Substitutions in a minibinder against a Swt1-like HEPN domain protein

The target is the Swt1-like HEPN domain-containing protein of Brachyspira aalborgi.

Target sequence: MSNKKQEKINIPKEYIDTLKKAKELYSNIFSFEIGLRLAIDKHLTEWIGKEWWNIRLSKDMPDIFKYAEEHKKQSSIINENEIDKSIHNIHFITIGHLSEIVKKYKETFIPEVFPNLHFFLGHIEYIIKIRNCCCHMHPNIDKEYIKTLKAETLILSKIINSKII

Starting 80-residue binder: MDEELKKELAKRLKAVLLSGKMNKEEVREILAKAFATNKLKEFAQLYVEAAEEAGASQEAVDQFIDIFLALVAEHRRRNS

Modelled complex:
């Protein structure tokens, strides 16, 4: 047996299948979350101006603004470089916060990007639920969740690419 | 929007942004043309450019954004 290179905790087969599914889910979620952040920044920059975060969000959603500042500071402690100073603060908030931002500025997003607010909130809430399931290392991920996540992120990603990007 | 209308709107937007007191009715009249053409994104871009070119104060920009978003919401309600 040639297993001398590394030691791993022995995991039952059903959990190994879950791990494979979780890796696939994470890759999809990671790409979607980055893409959504970039799209919201581009959209609100075009509709409100490049200072939309510092001028409007700071006033309209002070808790989200503060959350981003605190987590950006924590990131700078871990990563000693100037790149963190140039990264837009939207990258330091949760996907739930992104949903609240779209809702707050719905006049710019609806119907120009999404057909209605219910449409967007319904799709994003489901994505968040599946994401949270994956991140909590649940021992059984239904394959229908993987299929649903891919469909849900694809739906929003296509709209974003067509209407924003 | 055609280029003549864009130039007219940009000129009016700069005047509104530099006025010192934001006149909601002037903004409504400017926006009426954007609503009629269903070109709100292009209008937003014109506003952003006008504010930068005029060197508008942060206070004037913030007041305009408040009025703009309120008027868009009102327009959406009436046409939903």
């Amino acid at each position: 047996m040639s297993n001398k290179k590394q030691e791993k905790i022995n995991i039952p087969k059903e959990y190994i299948d879950t791990l494979k599914k979780a890796k696939e889910l994470y890759s999809n979620i990671f790409s979607f979350e980055i893409g959504l952040r970039l799209a919201i920044d581009k959209h609100l920059t075009e509709w409100i101006g490049k200072e939309w975060w510092n001028i409007r969000l700071s006033k309209d959603m002070p808790d989200i603004f503060k959350y981003a500042e605190e987590h950006k500071k924590q990131s700078s402690i871990i990563n000693e470089n100037e790149i963190d100073k140039s990264i837009h603060n939207i990258h330091f908030i949760t996907i739930g916060h992104l949903s609240e931002i779209v809702k707050k500025y719905k006049e710019t997003f609806i119907p120009e990007v999404f057909p209605n607010l219910h449409f967007f909130l319904g799709h994003i809430e489901y994505i968040i639920k599946i994401r949270n399931c994956c991140c909590h290392m649940h021992p059984n991920i239904d394959k229908e969740y993987i299929k649903t996540l891919k469909a849900e992120t694809l739906i929003l990603s296509k709209i974003i690419n067509s209407k924003i990007i | 929007m055609d280029e003549e209308l864009k130039k007219e709107l940009a000129k009016r937007l700069k005047a509104v942004l530099l006025s010192g007191k934001m006149n909601k009715e002037e903004v409504r009249e400017i926006l009426a043309k954007a609503f009629a053409t269903n070109k709100l994104k292009e209008f937003a871009q014109l506003y952003v450019e006008a504010a930068e070119e005029a060197g508008a104060s942060q206070e004037a920009v913030d007041q305009f954004i408040d009025i703009f978003l309120a008027l868009v919401a009102e327009h959406r309600r009436r046409n939903s």

All structures and effects on binding described here are computed predictions, not measurements.

For the first mutant, V72A, the predicted change in binding is a decrease. Val72, in the binder's fourth helix, rests against the target's Glu107. Alanine may be too short to reach it, but the mutant cannot be placed reliably on the target. Valine stays.

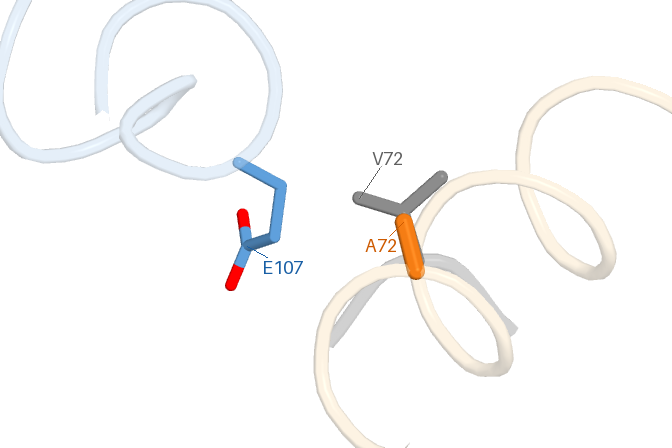
V72A beside target Glu107, with the old side chain gray, the new one orange and target residues blue. Only one of the repeated predictions is pictured each time, with dashes for its possible hydrogen bonds; the text goes by what most predictions agree on, which may be fewer bonds.

With V48N, in the third helix, predicted affinity rises. Valine lies against target Gly49, whereas asparagine hydrogen-bonds to the backbone of target Glu46. An accessible backbone probably favors a polar partner. This mutant becomes the working design.

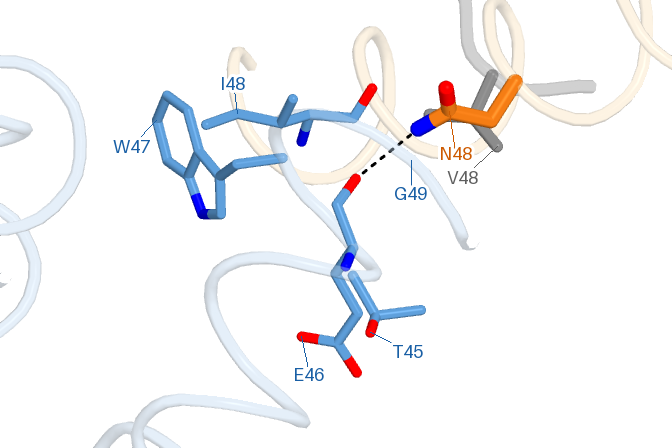
V48N with target residues Thr45 through Gly49.

A44R is predicted to weaken binding and is dropped. Ala44, in the third helix, sits against target Trp47. There may be no room for arginine, though the mutant's placement is too uncertain to tell.

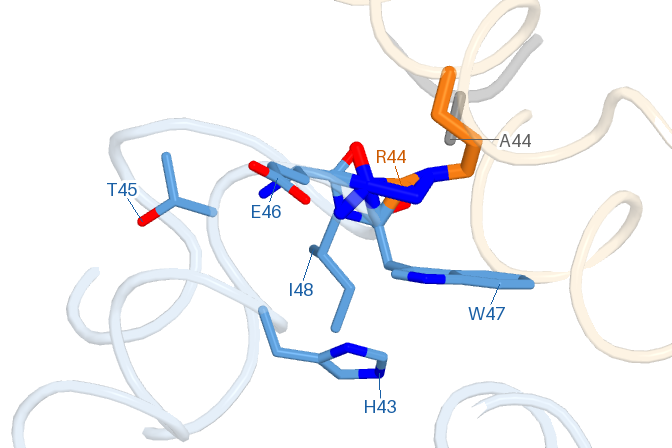
A44R near target Glu46, Trp47 and Ile48.

L40M+K41G+D66E is expected to weaken the complex greatly and is discarded. In the working design, third-helix Leu40 and Lys41 lean on target Trp47, and Lys41 forms a salt bridge with target Glu46 despite the like charge of nearby target Lys42. Fourth-helix Asp66 pairs with target Arg56. Glycine removes the lysine's side chain and tends to destabilize helices, but no dependable complex emerges and no single substitution can be blamed.

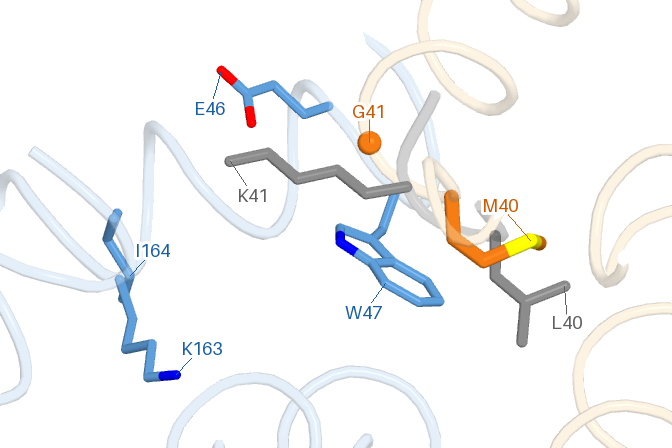
K41G and L40M near target Glu46 and Trp47.

For D62S, in the fourth helix, the predicted change is a large increase in binding. Aspartate forms salt bridges with target Arg56 and Lys59; serine instead hydrogen-bonds to Arg56, with a backbone hydrogen bond as well. Binder Arg76 also gains a bond to the backbone of target Glu107. The smaller residue may let the helix settle more favorably, and it is carried forward.

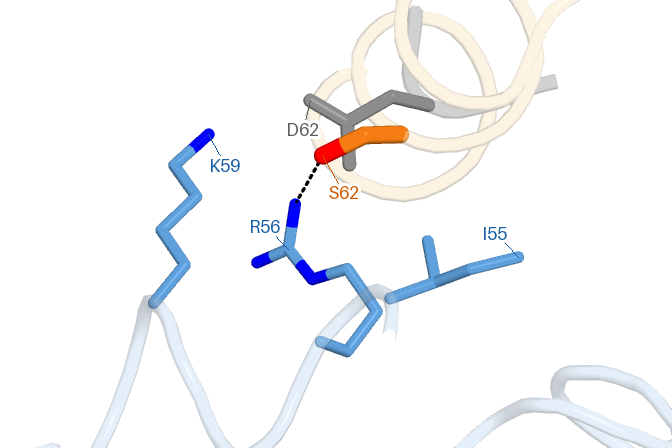
D62S with target Ile55, Arg56 and Lys59.

With K41I, predicted affinity falls sharply. Isoleucine touches target Glu46 and Trp47 but cannot form the lysine's salt bridge to Glu46, which suggests that nonpolar contact alone is insufficient. Lysine stays.

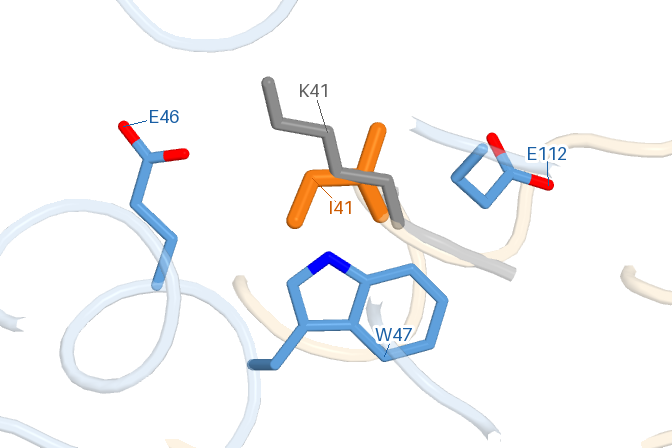
K41I with target Glu46, Trp47 and Glu112.

K41M is predicted to weaken binding greatly and is also rejected. Methionine resembles lysine in shape and still meets target Trp47, but the bridge to Glu46 is gone. Both uncharged replacements thus point to the importance of the positive charge.

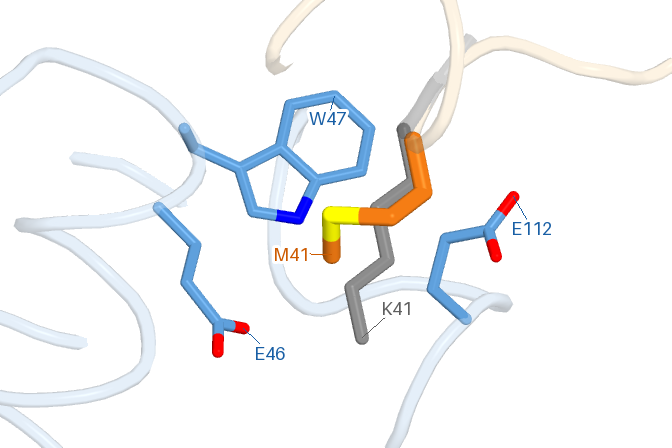
K41M with target Glu46, Trp47 and Glu112.

Q58K+V61I+I65L is expected to strengthen the complex and becomes the working design. These fourth-helix positions keep their partners: 58 and 61 touch target Ile55, and 65 touches target Ile48 and Arg56. Binder Ala73 loses contact with target Glu107. A better fit on the two target isoleucines is plausible, but the contacts neither explain the gain nor single out a substitution.

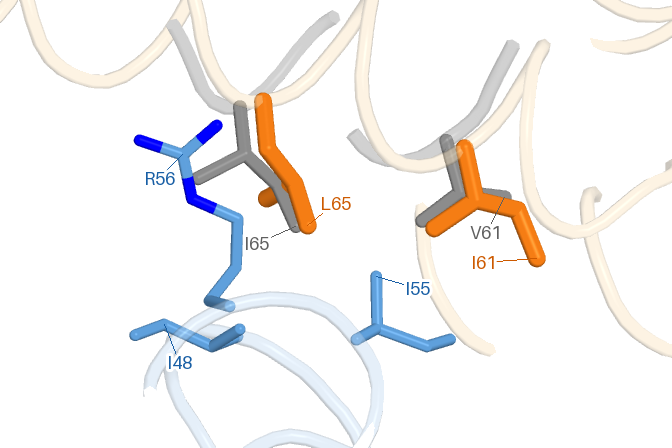
I65L and V61I with target Ile48, Ile55 and Arg56.

For L69Q, in the fourth helix, the predicted change is a large decrease in binding. Leucine lies against target Glu107, while glutamine hydrogen-bonds to target Arg56. Binder Ala73 regains Glu107, but binder Leu65 loses target Ile48, and binder Arg76 loses its salt bridge to target Glu112. The new bond apparently does not repay these losses, and leucine stays.

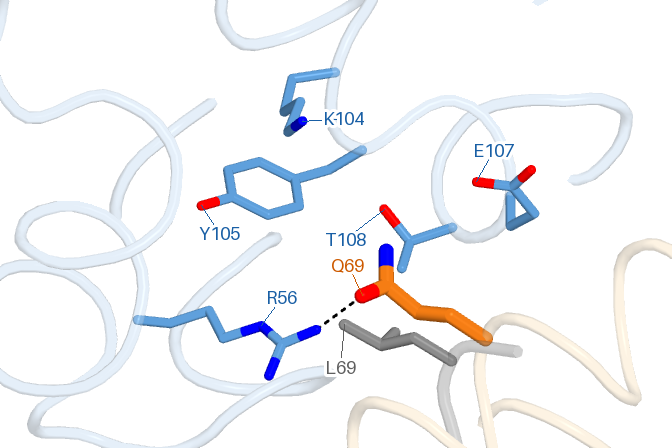
L69Q near target Arg56, Tyr105 and Glu107.

With D66Y, predicted affinity drops steeply. Aspartate bridges to target Arg56 and Lys59, whereas tyrosine only grazes Arg56, and binder Ser62 loses its backbone hydrogen bond to that arginine. The bulky ring may disturb this polar cluster. The mutant is set aside.

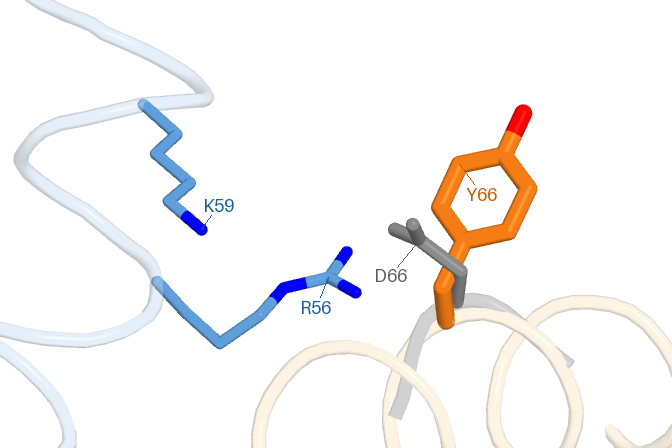
D66Y with target Arg56 and Lys59.

L69E is predicted to weaken binding greatly and is not kept. Glutamate trades the leucine's contact with target Glu107 for a salt bridge to Arg56, but comes close to the like-charged target Asp60. Binder Arg76 leaves target Pro111 and Glu112 and pairs with Glu107. Both polar replacements at 69 cost Arg76 its Glu112 bridge, so leucine may help hold this end of the helix in position.

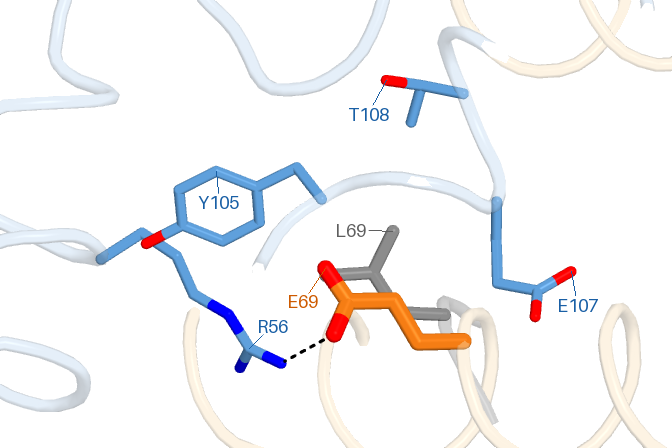
L69E near target Arg56, Tyr105 and Glu107.

N38R+L40N+K41R+Q45E is expected to weaken the complex greatly and is discarded. Beforehand, the binder's loop residue Asn38 just brushes target Glu112, third-helix Gln45 just brushes target Glu46, and Leu40 and Lys41 cover target Trp47, with the lysine bridging to Glu46. Arginine preserves the charge at 41, but position 40 turns polar and an acid arrives near Glu46. With no trustworthy arrangement for the mutant, the cause remains open.

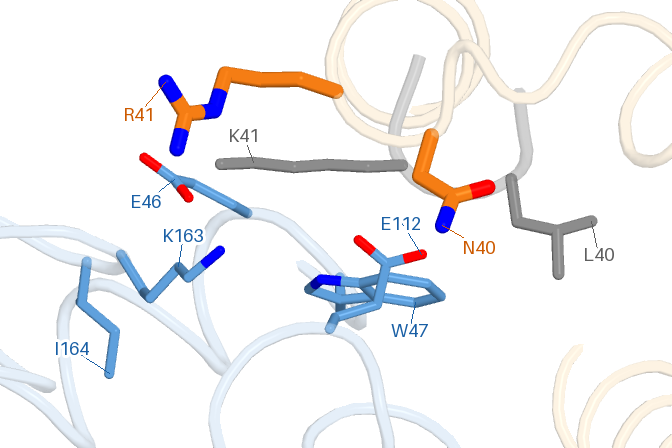
K41R and L40N, overlaid on the earlier design's pose, near target Glu46 and Trp47.

For K24R+I30M+L46V+E49A, the predicted change is an increase in binding, and all four are carried forward. Binder positions 24 and 30 lie in the second helix and 46 and 49 in the third; none touches the target consistently before or after. Binder Arg76 gains packing against target Glu107. The effect may be indirect, through the binder's own fold, and cannot be assigned to one substitution.

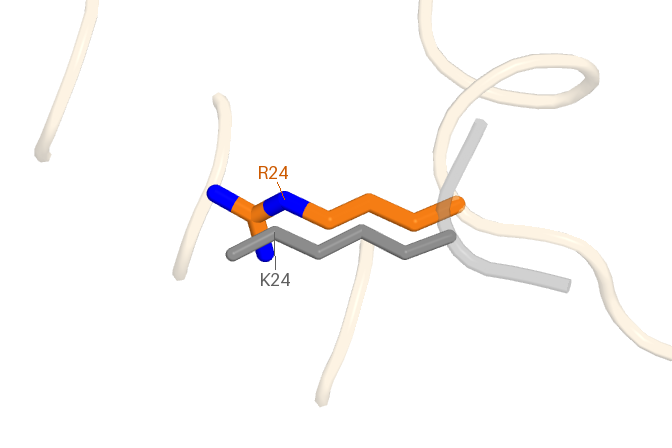
K24R, with no target residue close enough to be drawn.

With L40Y, predicted affinity falls. Tyrosine meets target Trp47 as leucine does, while binder Val72 gains contact with Trp47 and binder Arg76 with target Ile110. Binder Lys41, however, no longer packs against target Glu46. The larger ring may displace this important neighbor, so leucine stays.

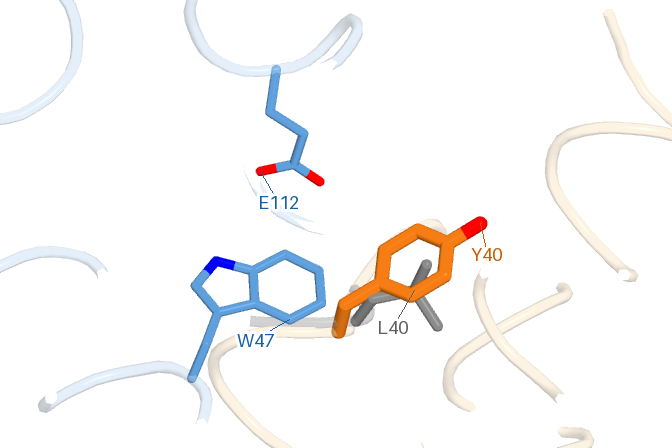
L40Y with target Trp47 and Glu112.

D66S is predicted to leave binding about unchanged and is not adopted. One hydrogen bond to target Arg56 replaces the salt bridges to Arg56 and Lys59. The charge therefore seems dispensable, and the earlier loss with tyrosine more likely reflects its bulk.

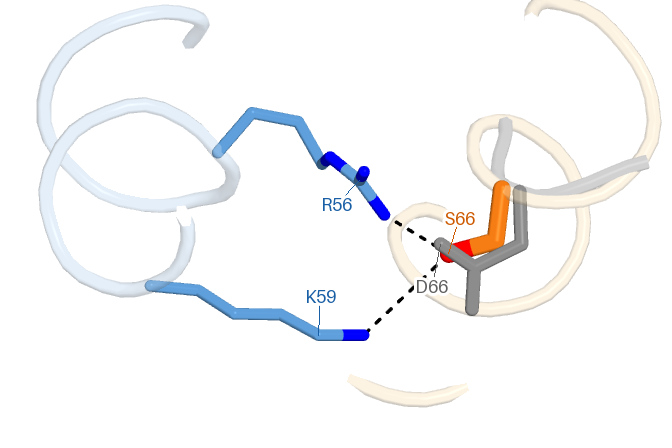
D66S with target Arg56 and Lys59.

Y47R+N48Q+S62D is expected to leave the complex about as stable as before, and the working design stands. In the binder's third helix, Tyr47 scarcely reaches target Ile48, whereas arginine hydrogen-bonds to its backbone. Binder Gln48 moves the backbone bond from target Glu46 to Thr45 and touches Gly49. Binder Asp62 exchanges the serine's hydrogen bonds to target Arg56 and Lys59 for salt bridges and contacts target Ile55, which binder Ile61 loses. Since serine earlier outperformed aspartate, gains and losses may cancel here.

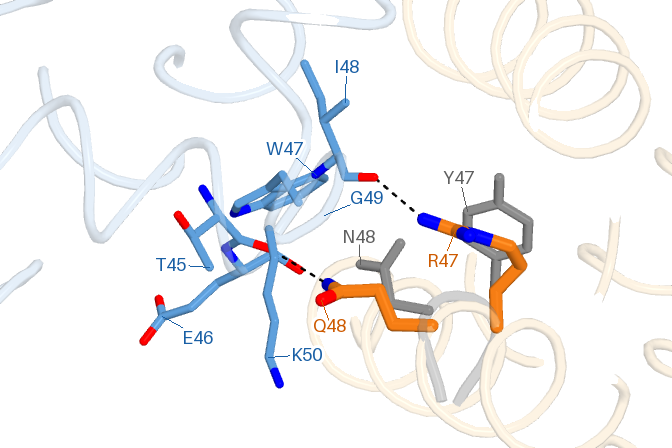
N48Q and Y47R with target residues Thr45 through Lys50.

For N48R+K58Q+S62D+L65I, the predicted change is a large decrease in binding, and the mutant is rejected. Binder Arg48 bonds to the backbone of target Thr45 as well as Glu46 and lies against Glu46 and Gly49, while binder Tyr47 gains a bond to the backbone of target Ile48. The other three substitutions restore starting residues: 58 and 65 keep their partners, and Asp62 again forms salt bridges in place of the serine's hydrogen bonds. Binder Ile61 loses target Ile55, and binder Arg76 loses its backbone bond and packing with target Glu107. Undoing earlier gains could account for the decline, so Arg48 cannot be judged alone.

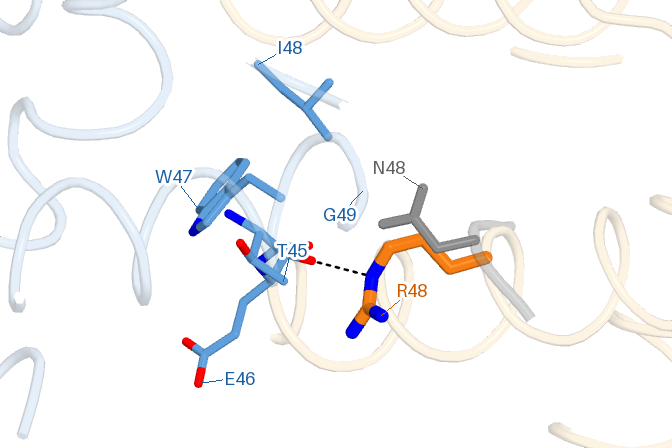
N48R with target residues Thr45 through Gly49.

The best design overall carries K24R+I30M+L46V+V48N+E49A+Q58K+V61I+D62S+I65L. It is predicted to bind far better than the starting binder, with a confidently modelled interface.

Final sequence: MDEELKKELAKRLKAVLLSGKMNREEVREMLAKAFATNKLKEFAQVYNAAAEEAGASKEAISQFLDIFLALVAEHRRRNS

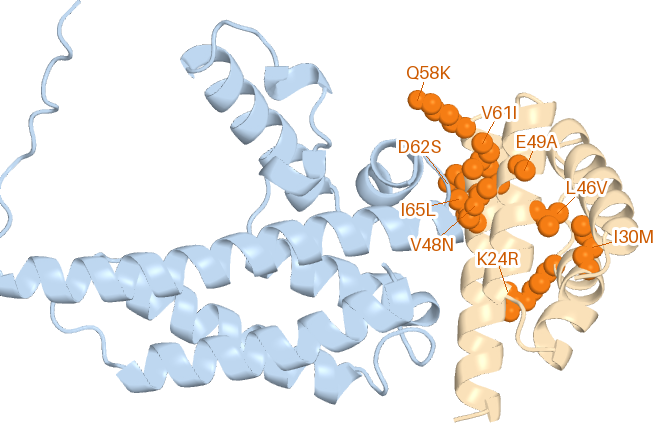
The final complex, with the target pale blue, the binder pale orange and side chains that differ from the start as orange spheres.

The predictions favor a binder that surrounds target Trp47 with Leu40, a small Ala44, Phe68 (never varied) and Lys41, whose positive charge pairs with target Glu46. Binder position 48 benefits from a polar side chain that bonds to the target backbone. Along the fourth helix, Lys58, Ile61 and Leu65, favored as a group, cover target Ile55 and Ile48. Facing target Arg56 and Lys59, small polar residues suit best: serine at 62, and aspartate or serine at 66. Nonpolar Leu69 and Val72 rest on target Glu107, while binder Arg76, also never varied, reaches the backbone there and the loop from Ile110 to Glu112.

The predictions disfavor an uncharged residue at binder position 41, bulky replacements at 40, 44 or 66, glutamine or glutamate at 69, and trimming 72 to alanine. A new salt bridge or hydrogen bond is no assurance of better predicted binding, especially when it comes at the expense of contacts already in place.